# Nanobody mutations against the ribonuclease P protein component

The target is the ribonuclease P protein component of Parcubacteria group bacterium ADurb.Bin016.

Target sequence: MLKKQYHLTKKKDFNRLFKAAETKYYGKLIGVRVVTNGLNYNRFGFIVSRRYCRLATERNLIKRRLASIVKENLCKMVKGYDIVIVVIAPYSLLKFDDLQQELIKAWKKLKLIV

Starting nanobody and first template, numbered sequentially along the chain: QVQLVESGGGLVQAGGSLRLSCAASGRIDDSDDMGWFRQAPGKEREFVAVVNLMFGLTDYAHSVKGRFTISRDNAKNTVYLQMNSLKPEDTAVYYCAVSEGFQFPYGEKYWGQGTQVTVSS

Structure prediction before any mutation:
């Protein structure tokens, strides 16, 4: 389980990510946006829309999968960023291994993992 | 299916104001962004302003910051663009669009037909 300190919770923090000049990664399953935060750790927001995951149980399951992937890779990541991860593909395509593979690809491209 | 209808365009003198409206028919996802783009003759379509429906967050192109304000009326599924201190370079067709949340200026899935704004010197 990803500890509470690593979650984005306040509207103002999402505002900084929203106002970042451009999307950092836009893939087949997920989009990722990143902004510096001035902390010694990263924080994560997860957005899963009803368009892609109609049921609340589906949205919660996908959010938990994303959080698990983040937790498994947290120690490898460059610190000091706020990160939002947005699901952009239907629930049926959001298998754990595929999400993990694309998240790692996104983080490498964004230079958040070496 | 969602249809977007813009209104409020027209001819205005430099320094004047206009308010554009974009009414959406059908259901917009709570997480979507709604916004405005513009295209002047011979130029690429460019981002103007956006509001995220989930959080009410707004953002603007640098060229319009401080002059334009985007707002929304959730009850009517409508987004507004208040344009103040208009300049001749603001002359363009203004398009309303809906996109994936936090993906602006990407992921647009619905577009309006556009409304002409002409700013005379």
């Amino acid at each position: 389980m990803l500890k509470k300190q690593y979650h984005l919770t306040k509207k103002k923090d999402f505002n900084r990510l929203f106002k970042a000049a451009e999307t950092k990664y836009y893939g087949k399953l997920i989009g990722v946006r990143v902004v510096t935060n001035g902390l010694n750790y990263n924080r994560f927001g997860f957005i899963v829309s009803r368009r892609y995951c109609r049921l609340a149980t589906e949205r919660n399951l996908i959010k938990r999968r994303l959080a698990s992937i983040v937790k498994e890779n947290l120690c490898k990541m460059v610190k000091g960023y706020d990160i939002v991860i947005v699901v952009i593909a239907p629930y049926s395509l959001l298998k754990f291994d595929d999400l993990q593979q694309e998240l790692i690809k996104a983080w490498k491209k964004l230079k958040l993992i070496v | 299916q969602v249809q977007l209808v813009e209104s409020g365009g027209g001819l205005v003198q430099a320094g004047g104001s206009l308010r554009l409206s974009c009414a959406a028919s059908g259901r917009i996802d709570d997480s979507d962004d709604m916004g405005w783009f513009r295209q002047a003759p011979g130029k690429e379509r460019e981002f103007v302003a956006v509001v995220n429906l989930m959080f009410g967050l707004t953002d603007y192109a640098h060229s319009v910051k401080g002059r334009f304000t985007i707002s929304r009326d959730n009850a009517k599924n409508t987004v507004y663009l208040q344009m103040n201190s208009l300049k001749p370079e603001d002359t363009a067709v203004y398009y309303c669009a809906v996109s994936e949340g936090f993906q602006f200026p990407y992921g647009e899935k619905y577009w309006g037909q556009g409304t002409q704004v002409t700013v005379s010197s």

No experiment stands behind these structures or binding outcomes; all are predictions.

## Aspartate 30 to tyrosine, serine 31 to threonine, phenylalanine 102 to leucine

Problem: Is this variant predicted to bind worse than the template?

Solution: Yes, far worse. In the template's CDR1, Asp30 forms a salt bridge with target Arg50, and Ser31 grazes target Ile47 and Ser49. In CDR3, Phe102 nestles against target Phe14, Leu17, Phe18 and Ile47. The variant cannot be placed reliably; lost charge or aromatic bulk may matter, but no mutation is isolated.

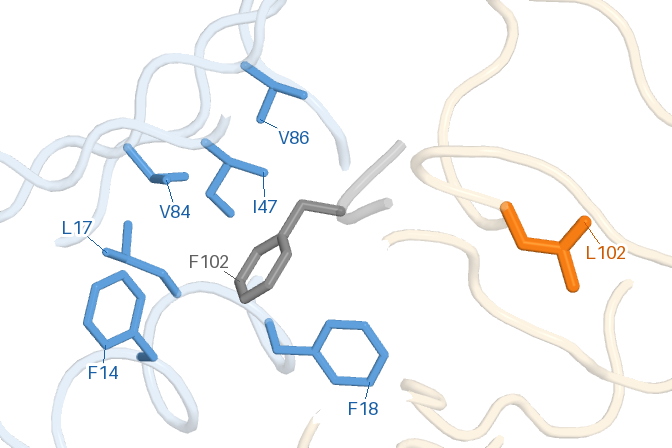
Phenylalanine 102 to leucine, overlaid on the template's pose near target Phe14, Leu17, Phe18 and Ile47, with the old side chain gray, the new orange and target residues blue. In every panel, a dashed line is a polar contact in that particular model; the text goes by what most predictions agree on, which may be fewer bonds.

## Aspartate 33 to serine

Problem: Is complex formation favoured or disfavoured by this CDR1 mutation?

Solution: Strongly disfavoured, in the prediction. Binder Asp33 rests against target Phe18, and serine yields no dependable pose. That contact alone hardly explains so large a loss.

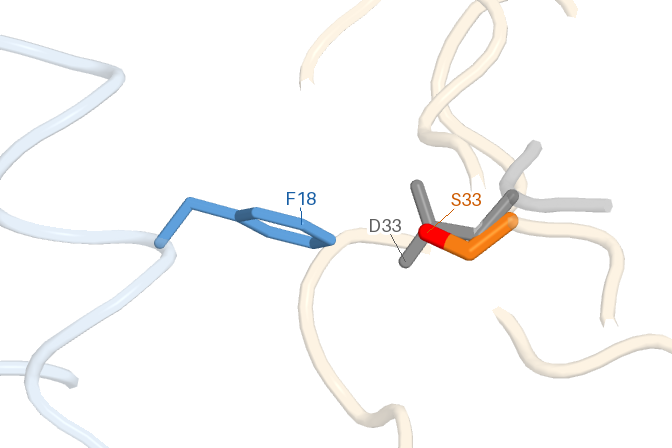
Aspartate 33 to serine, beside target Phe18.

## Glutamine 103 to leucine

Problem: What consequence does this CDR3 mutation have for binding?

Solution: Predicted binding becomes much weaker. Binder Gln103 lies against target Tyr26. Leucine might seem a natural partner for an aromatic ring, but its placement is uncertain, leaving the loss unexplained.

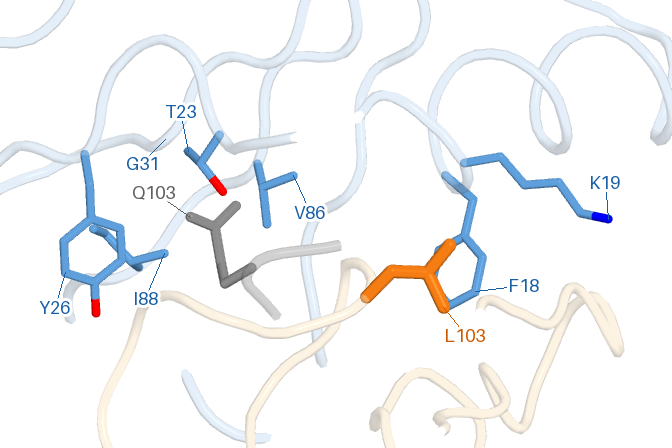
Glutamine 103 to leucine, overlaid on the template's pose near target Tyr26, Gly31 and Val86.

## Valine 51 to alanine, glycine 101 to aspartate, glutamine 103 to glutamate

Problem: Is this variant expected to bind worse than the template?

Solution: Yes, much worse. Binder Val51 and Gly101 only brush target Phe18 and Val86, respectively, while binder Gln103 meets target Tyr26. No trustworthy pose emerges. Placing acids near these uncharged residues may be costly, though alanine could also contribute.

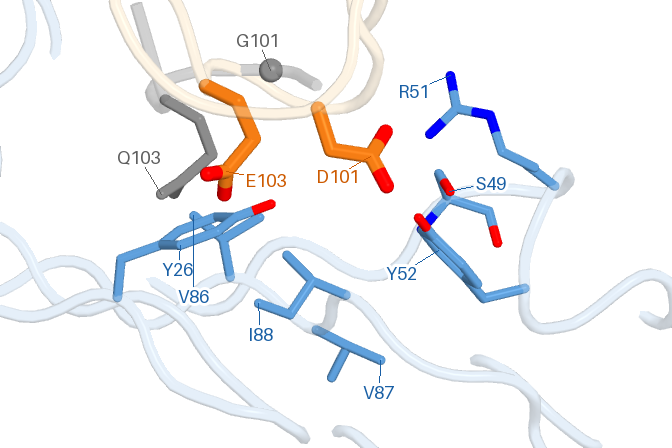
Glutamine 103 to glutamate and glycine 101 to aspartate, overlaid on the template's pose near target Tyr26 and Val86.

## Valine 51 to arginine, aspartate 59 to tyrosine, lysine 109 to arginine

Problem: Do these mutations favour or disfavour complex formation?

Solution: They are predicted to disfavour it. In CDR2, Arg51 skims target Phe18 as valine does, and Tyr59 keeps aspartate's contacts with target Phe18 and Lys19. Binder Lys109 sits near the like-charged target Arg51, whereas its replacement has no lasting contact. These changes do not explain the decline.

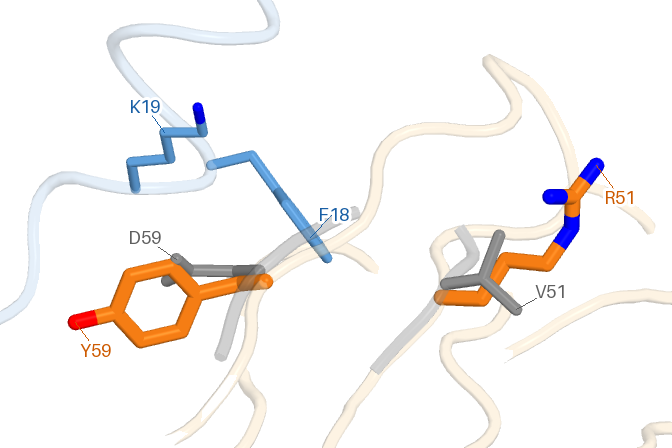
Aspartate 59 to tyrosine and valine 51 to arginine, with target Phe18 and Lys19.

## Glutamate 100 to proline, glutamine 103 to glutamate, tyrosine 106 to serine

Problem: What do these CDR3 mutations do to binding?

Solution: Computed binding becomes weaker. Binder Glu100 forms a salt bridge with target Arg51 and a hydrogen bond with target Tyr52, neither possible for proline's side chain. Binder Gln103 touches target Tyr26, while binder Tyr106 has no consistent partner. The new pose is uncertain, and blame cannot be divided.

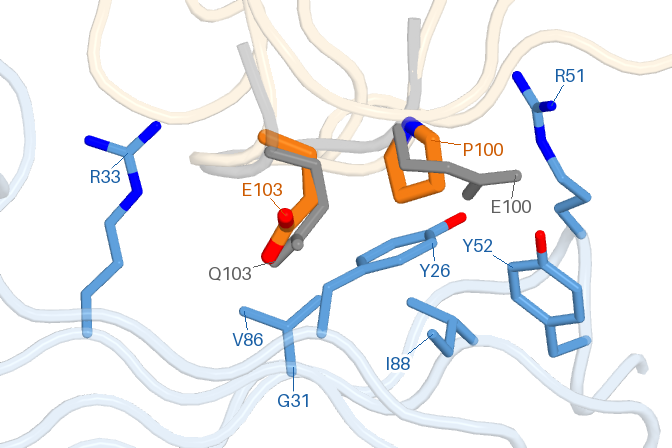
Glutamine 103 to glutamate and glutamate 100 to proline, with target Tyr26, Arg51 and Tyr52.

## Glycine 107 to asparagine

Problem: Is this CDR3 variant worse at binding than the template?

Solution: No, they are predicted to be comparable, and the template stays. Binder Asn107 leans on target Tyr26, which glycine scarcely reaches. Elsewhere, binder Lys109 leaves target Arg51 while binder Arg27 approaches target Arg50, exchanging one like-charge encounter for another.

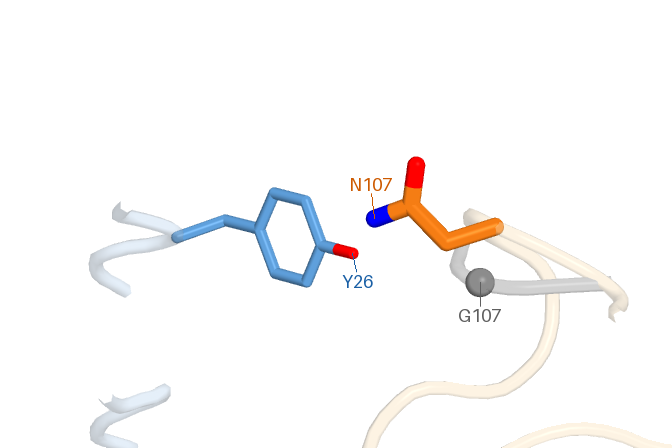
Glycine 107 to asparagine, beside target Tyr26.

## Valine 51 to leucine, asparagine 52 to isoleucine, phenylalanine 55 to arginine

Problem: Is complex formation favoured or disfavoured by these CDR2 mutations?

Solution: Heavily disfavoured, as modelled. Binder Asn52 contacts target Phe18, as Val51 faintly does, and binder Phe55 presses against target Phe14. The variant has no reliable pose. Arginine may suit this aromatic, lysine-flanked patch poorly, but it is not tested alone.

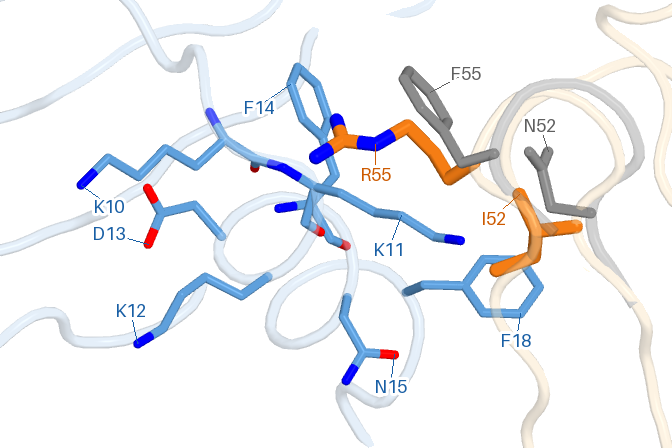
Phenylalanine 55 to arginine and asparagine 52 to isoleucine, overlaid on the template's pose near target Lys11, Phe14 and Phe18.

## Glycine 56 to proline

Problem: What consequence does this CDR2 mutation have for binding?

Solution: Binding is predicted to weaken. Binder Gly56 has no persistent target contact, and the variant's placement is unresolved. Proline restricts the backbone, so it may distort the loop carrying the contacting neighbours Phe55 and Leu57.

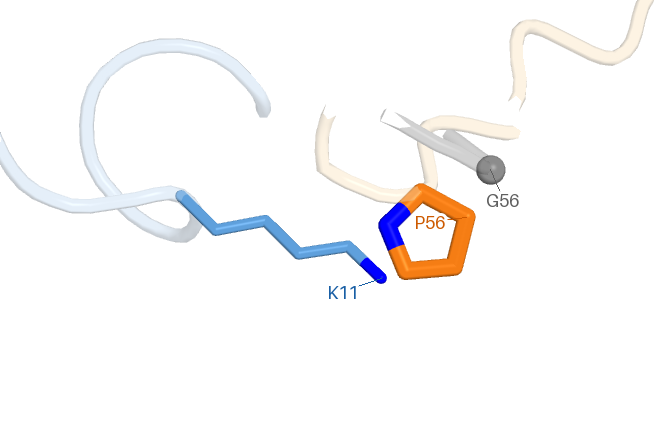
Glycine 56 to proline, overlaid on the template's pose near target Lys11.

## Phenylalanine 55 to leucine

Problem: Is this variant predicted to bind worse than the template?

Solution: Yes, by a wide margin. Binder Phe55 meets target Phe14, and its backbone hydrogen-bonds to target Lys11. Leucine is also hydrophobic yet gives no convincing pose, suggesting that the ring's size or shape matters.

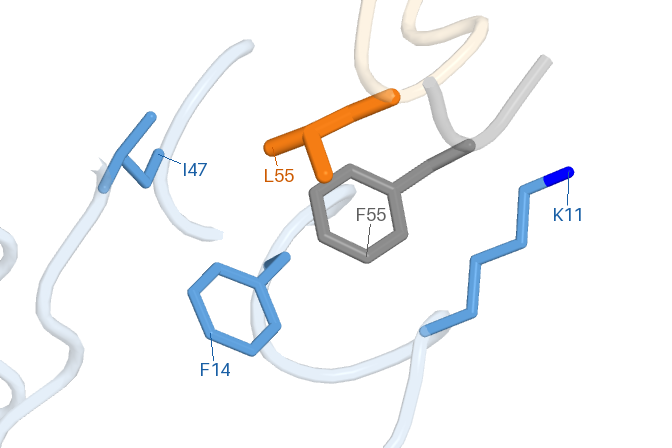
Phenylalanine 55 to leucine, with target Lys11, Phe14 and Ile47.

## Serine 31 to threonine, glutamate 100 to proline, proline 105 to arginine

Problem: Do these mutations favour or disfavour complex formation?

Solution: They strongly favour it in the prediction, and this variant becomes the template. Binder Thr31 packs against target Ile47, which serine only grazes. Binder Pro100 gives up glutamate's polar bonds but rests on target Tyr52 and Ile88. Binder position 105 lacks a stable contact either way.

Elsewhere, binder Gln103 gains target Val86, and binder Tyr106 gains target Tyr26 and Arg33. Binder Lys109 leaves target Arg51, and hydrogen bonds from binder Asp29 to target Arg51 and binder Phe104 to target Arg33 disappear. CDR3 may be settling into better packing, but no single mutation earns the credit; Pro100 also appears in an earlier losing combination.

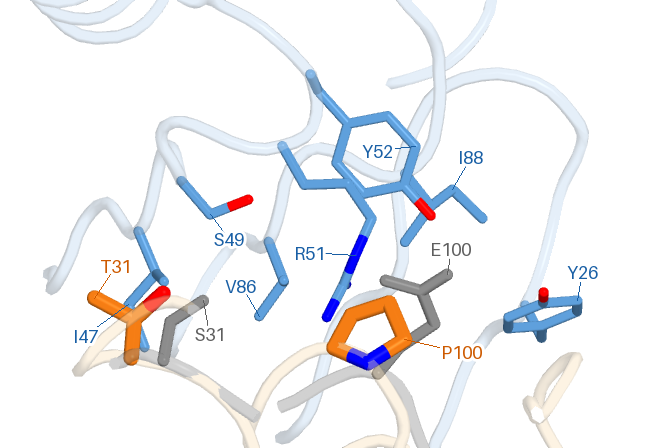
Glutamate 100 to proline and serine 31 to threonine, with target Ile47, Tyr52 and Ile88.

## Glutamine 103 to valine

Problem: What consequence does this mutation have for binding?

Solution: Predicted binding becomes stronger, and Val103 joins the template. Binder Gln103 contacts target Gly31 and Val86; valine keeps Val86 and reaches target Tyr26. Its compact, branched shape may fit between them. Hydrophobicity alone is a doubtful explanation, since leucine fares badly here, albeit in the starting template.

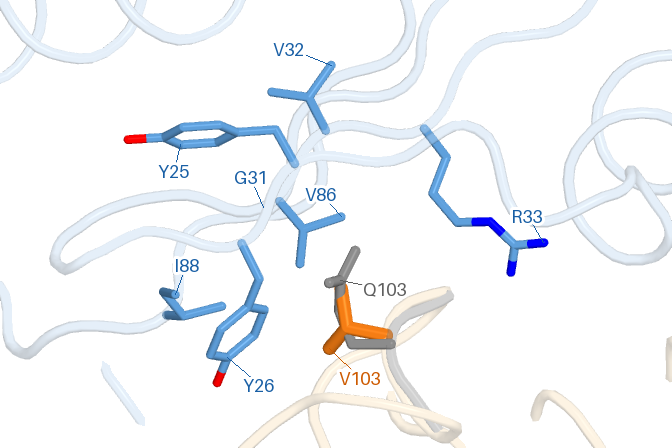
Glutamine 103 to valine, with target Tyr26, Gly31 and Val86.

## Threonine 31 to serine, valine 103 to glutamine, glutamate 108 to aspartate

Problem: Is this variant expected to bind worse than the template?

Solution: Yes, worse. Binder position 31 now only brushes target Ile47 and Ser49 with either residue. Binder Gln103 keeps target Tyr26 but trades Val86 for Gly31. Binder Asp108 retains a backbone hydrogen bond to target Tyr26 and adds packing there, while binder Phe55 and Asp59 stop packing against target Lys11 and Lys19, respectively. Losing valine probably contributes, given its effect alone.

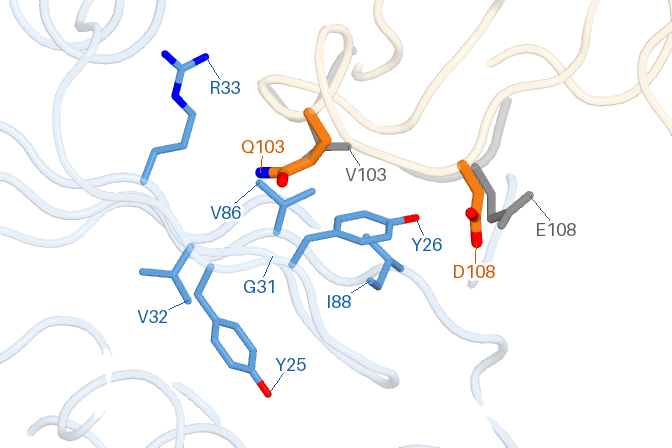
Valine 103 to glutamine and glutamate 108 to aspartate, with target Tyr26, Gly31 and Val86.

## Valine 50 to tyrosine

Problem: Is complex formation favoured or disfavoured by this CDR2 mutation?

Solution: Sharply disfavoured, as computed. Binder Val50 sits against target Phe18. Tyrosine keeps that contact and adds hydrogen bonds to the target's Phe18 backbone and Arg33. The contacts do not explain the loss, though the larger ring may crowd the site.

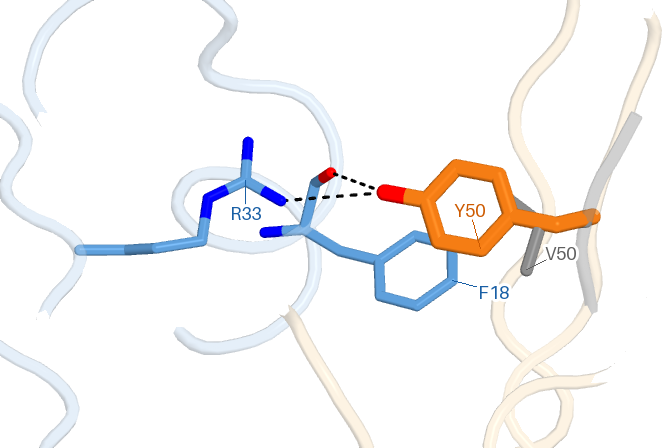
Valine 50 to tyrosine, with target Phe18 and Arg33.

## Serine 99 to alanine

Problem: What does this CDR3 mutation do to binding?

Solution: Predicted binding is essentially unchanged, and the template keeps serine. Either residue makes only glancing contact with target Arg51, so the hydroxyl appears dispensable.

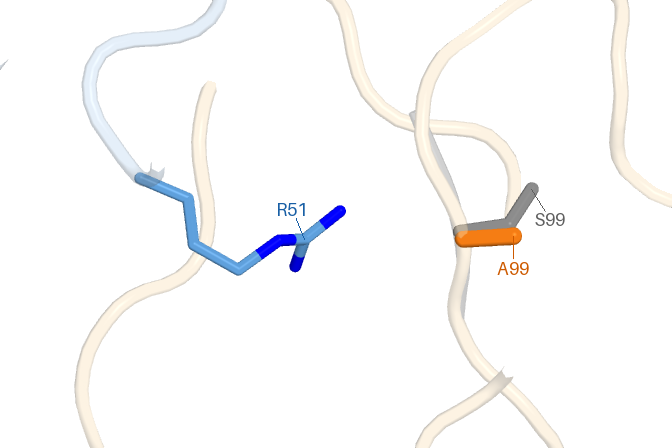
Serine 99 to alanine, beside target Arg51.

## Methionine 54 to glutamate

Problem: Is this CDR2 variant worse at binding than the template?

Solution: No, they are comparable in the prediction, and methionine stays. Neither side chain consistently reaches the target, which may be why the added charge matters little.

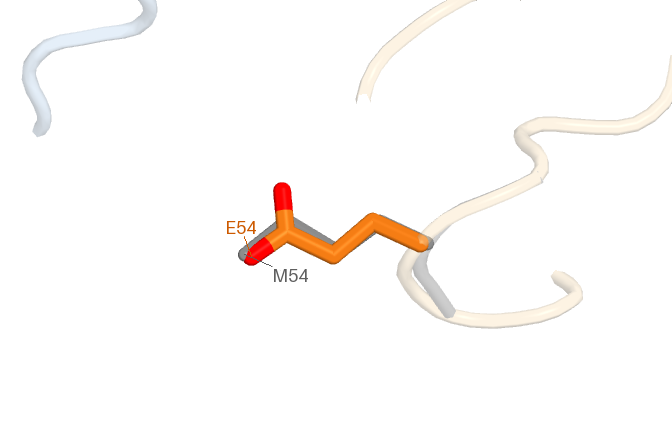
Methionine 54 to glutamate, with no target residue close enough to draw.

## What the predictions favour

The best design overall, predicted to bind far better than the start, carries serine 31 to threonine, glutamate 100 to proline, glutamine 103 to valine and proline 105 to arginine.

Final sequence: QVQLVESGGGLVQAGGSLRLSCAASGRIDDTDDMGWFRQAPGKEREFVAVVNLMFGLTDYAHSVKGRFTISRDNAKNTVYLQMNSLKPEDTAVYYCAVSPGFVFRYGEKYWGQGTQVTVSS

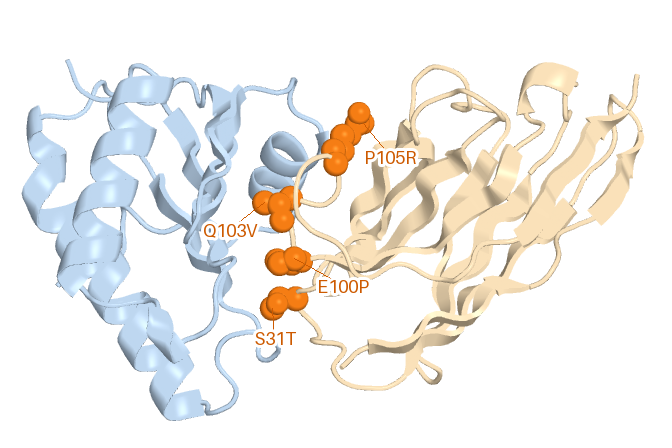
The final complex, with the target pale blue, the binder pale orange and side chains that differ from the start as orange spheres.

The predictions favour close packing around target Phe14 and Phe18. The binder supplies aromatic Phe55 and Phe102 and aliphatic Val50 and Leu57, supported by Asp33, Asn52 and Asp59. Its acidic Asp29, Asp30 and Asp32 pair with target Arg50 and Arg51. In CDR3, compact nonpolar residues appear to suit: Pro100 against target Tyr52 and Ile88, when accompanied by Thr31 and Arg105 in the binder, and Val103 against target Tyr26 and Val86. Binder Tyr106 and the Glu108 backbone also engage target Tyr26.

In the templates tested, the predictions disfavour serine at binder position 33, tyrosine at 50, proline at 56 and leucine at 55 or 103. Positions 54, 99 and 107 tolerate the mutations tried, without predicted gain.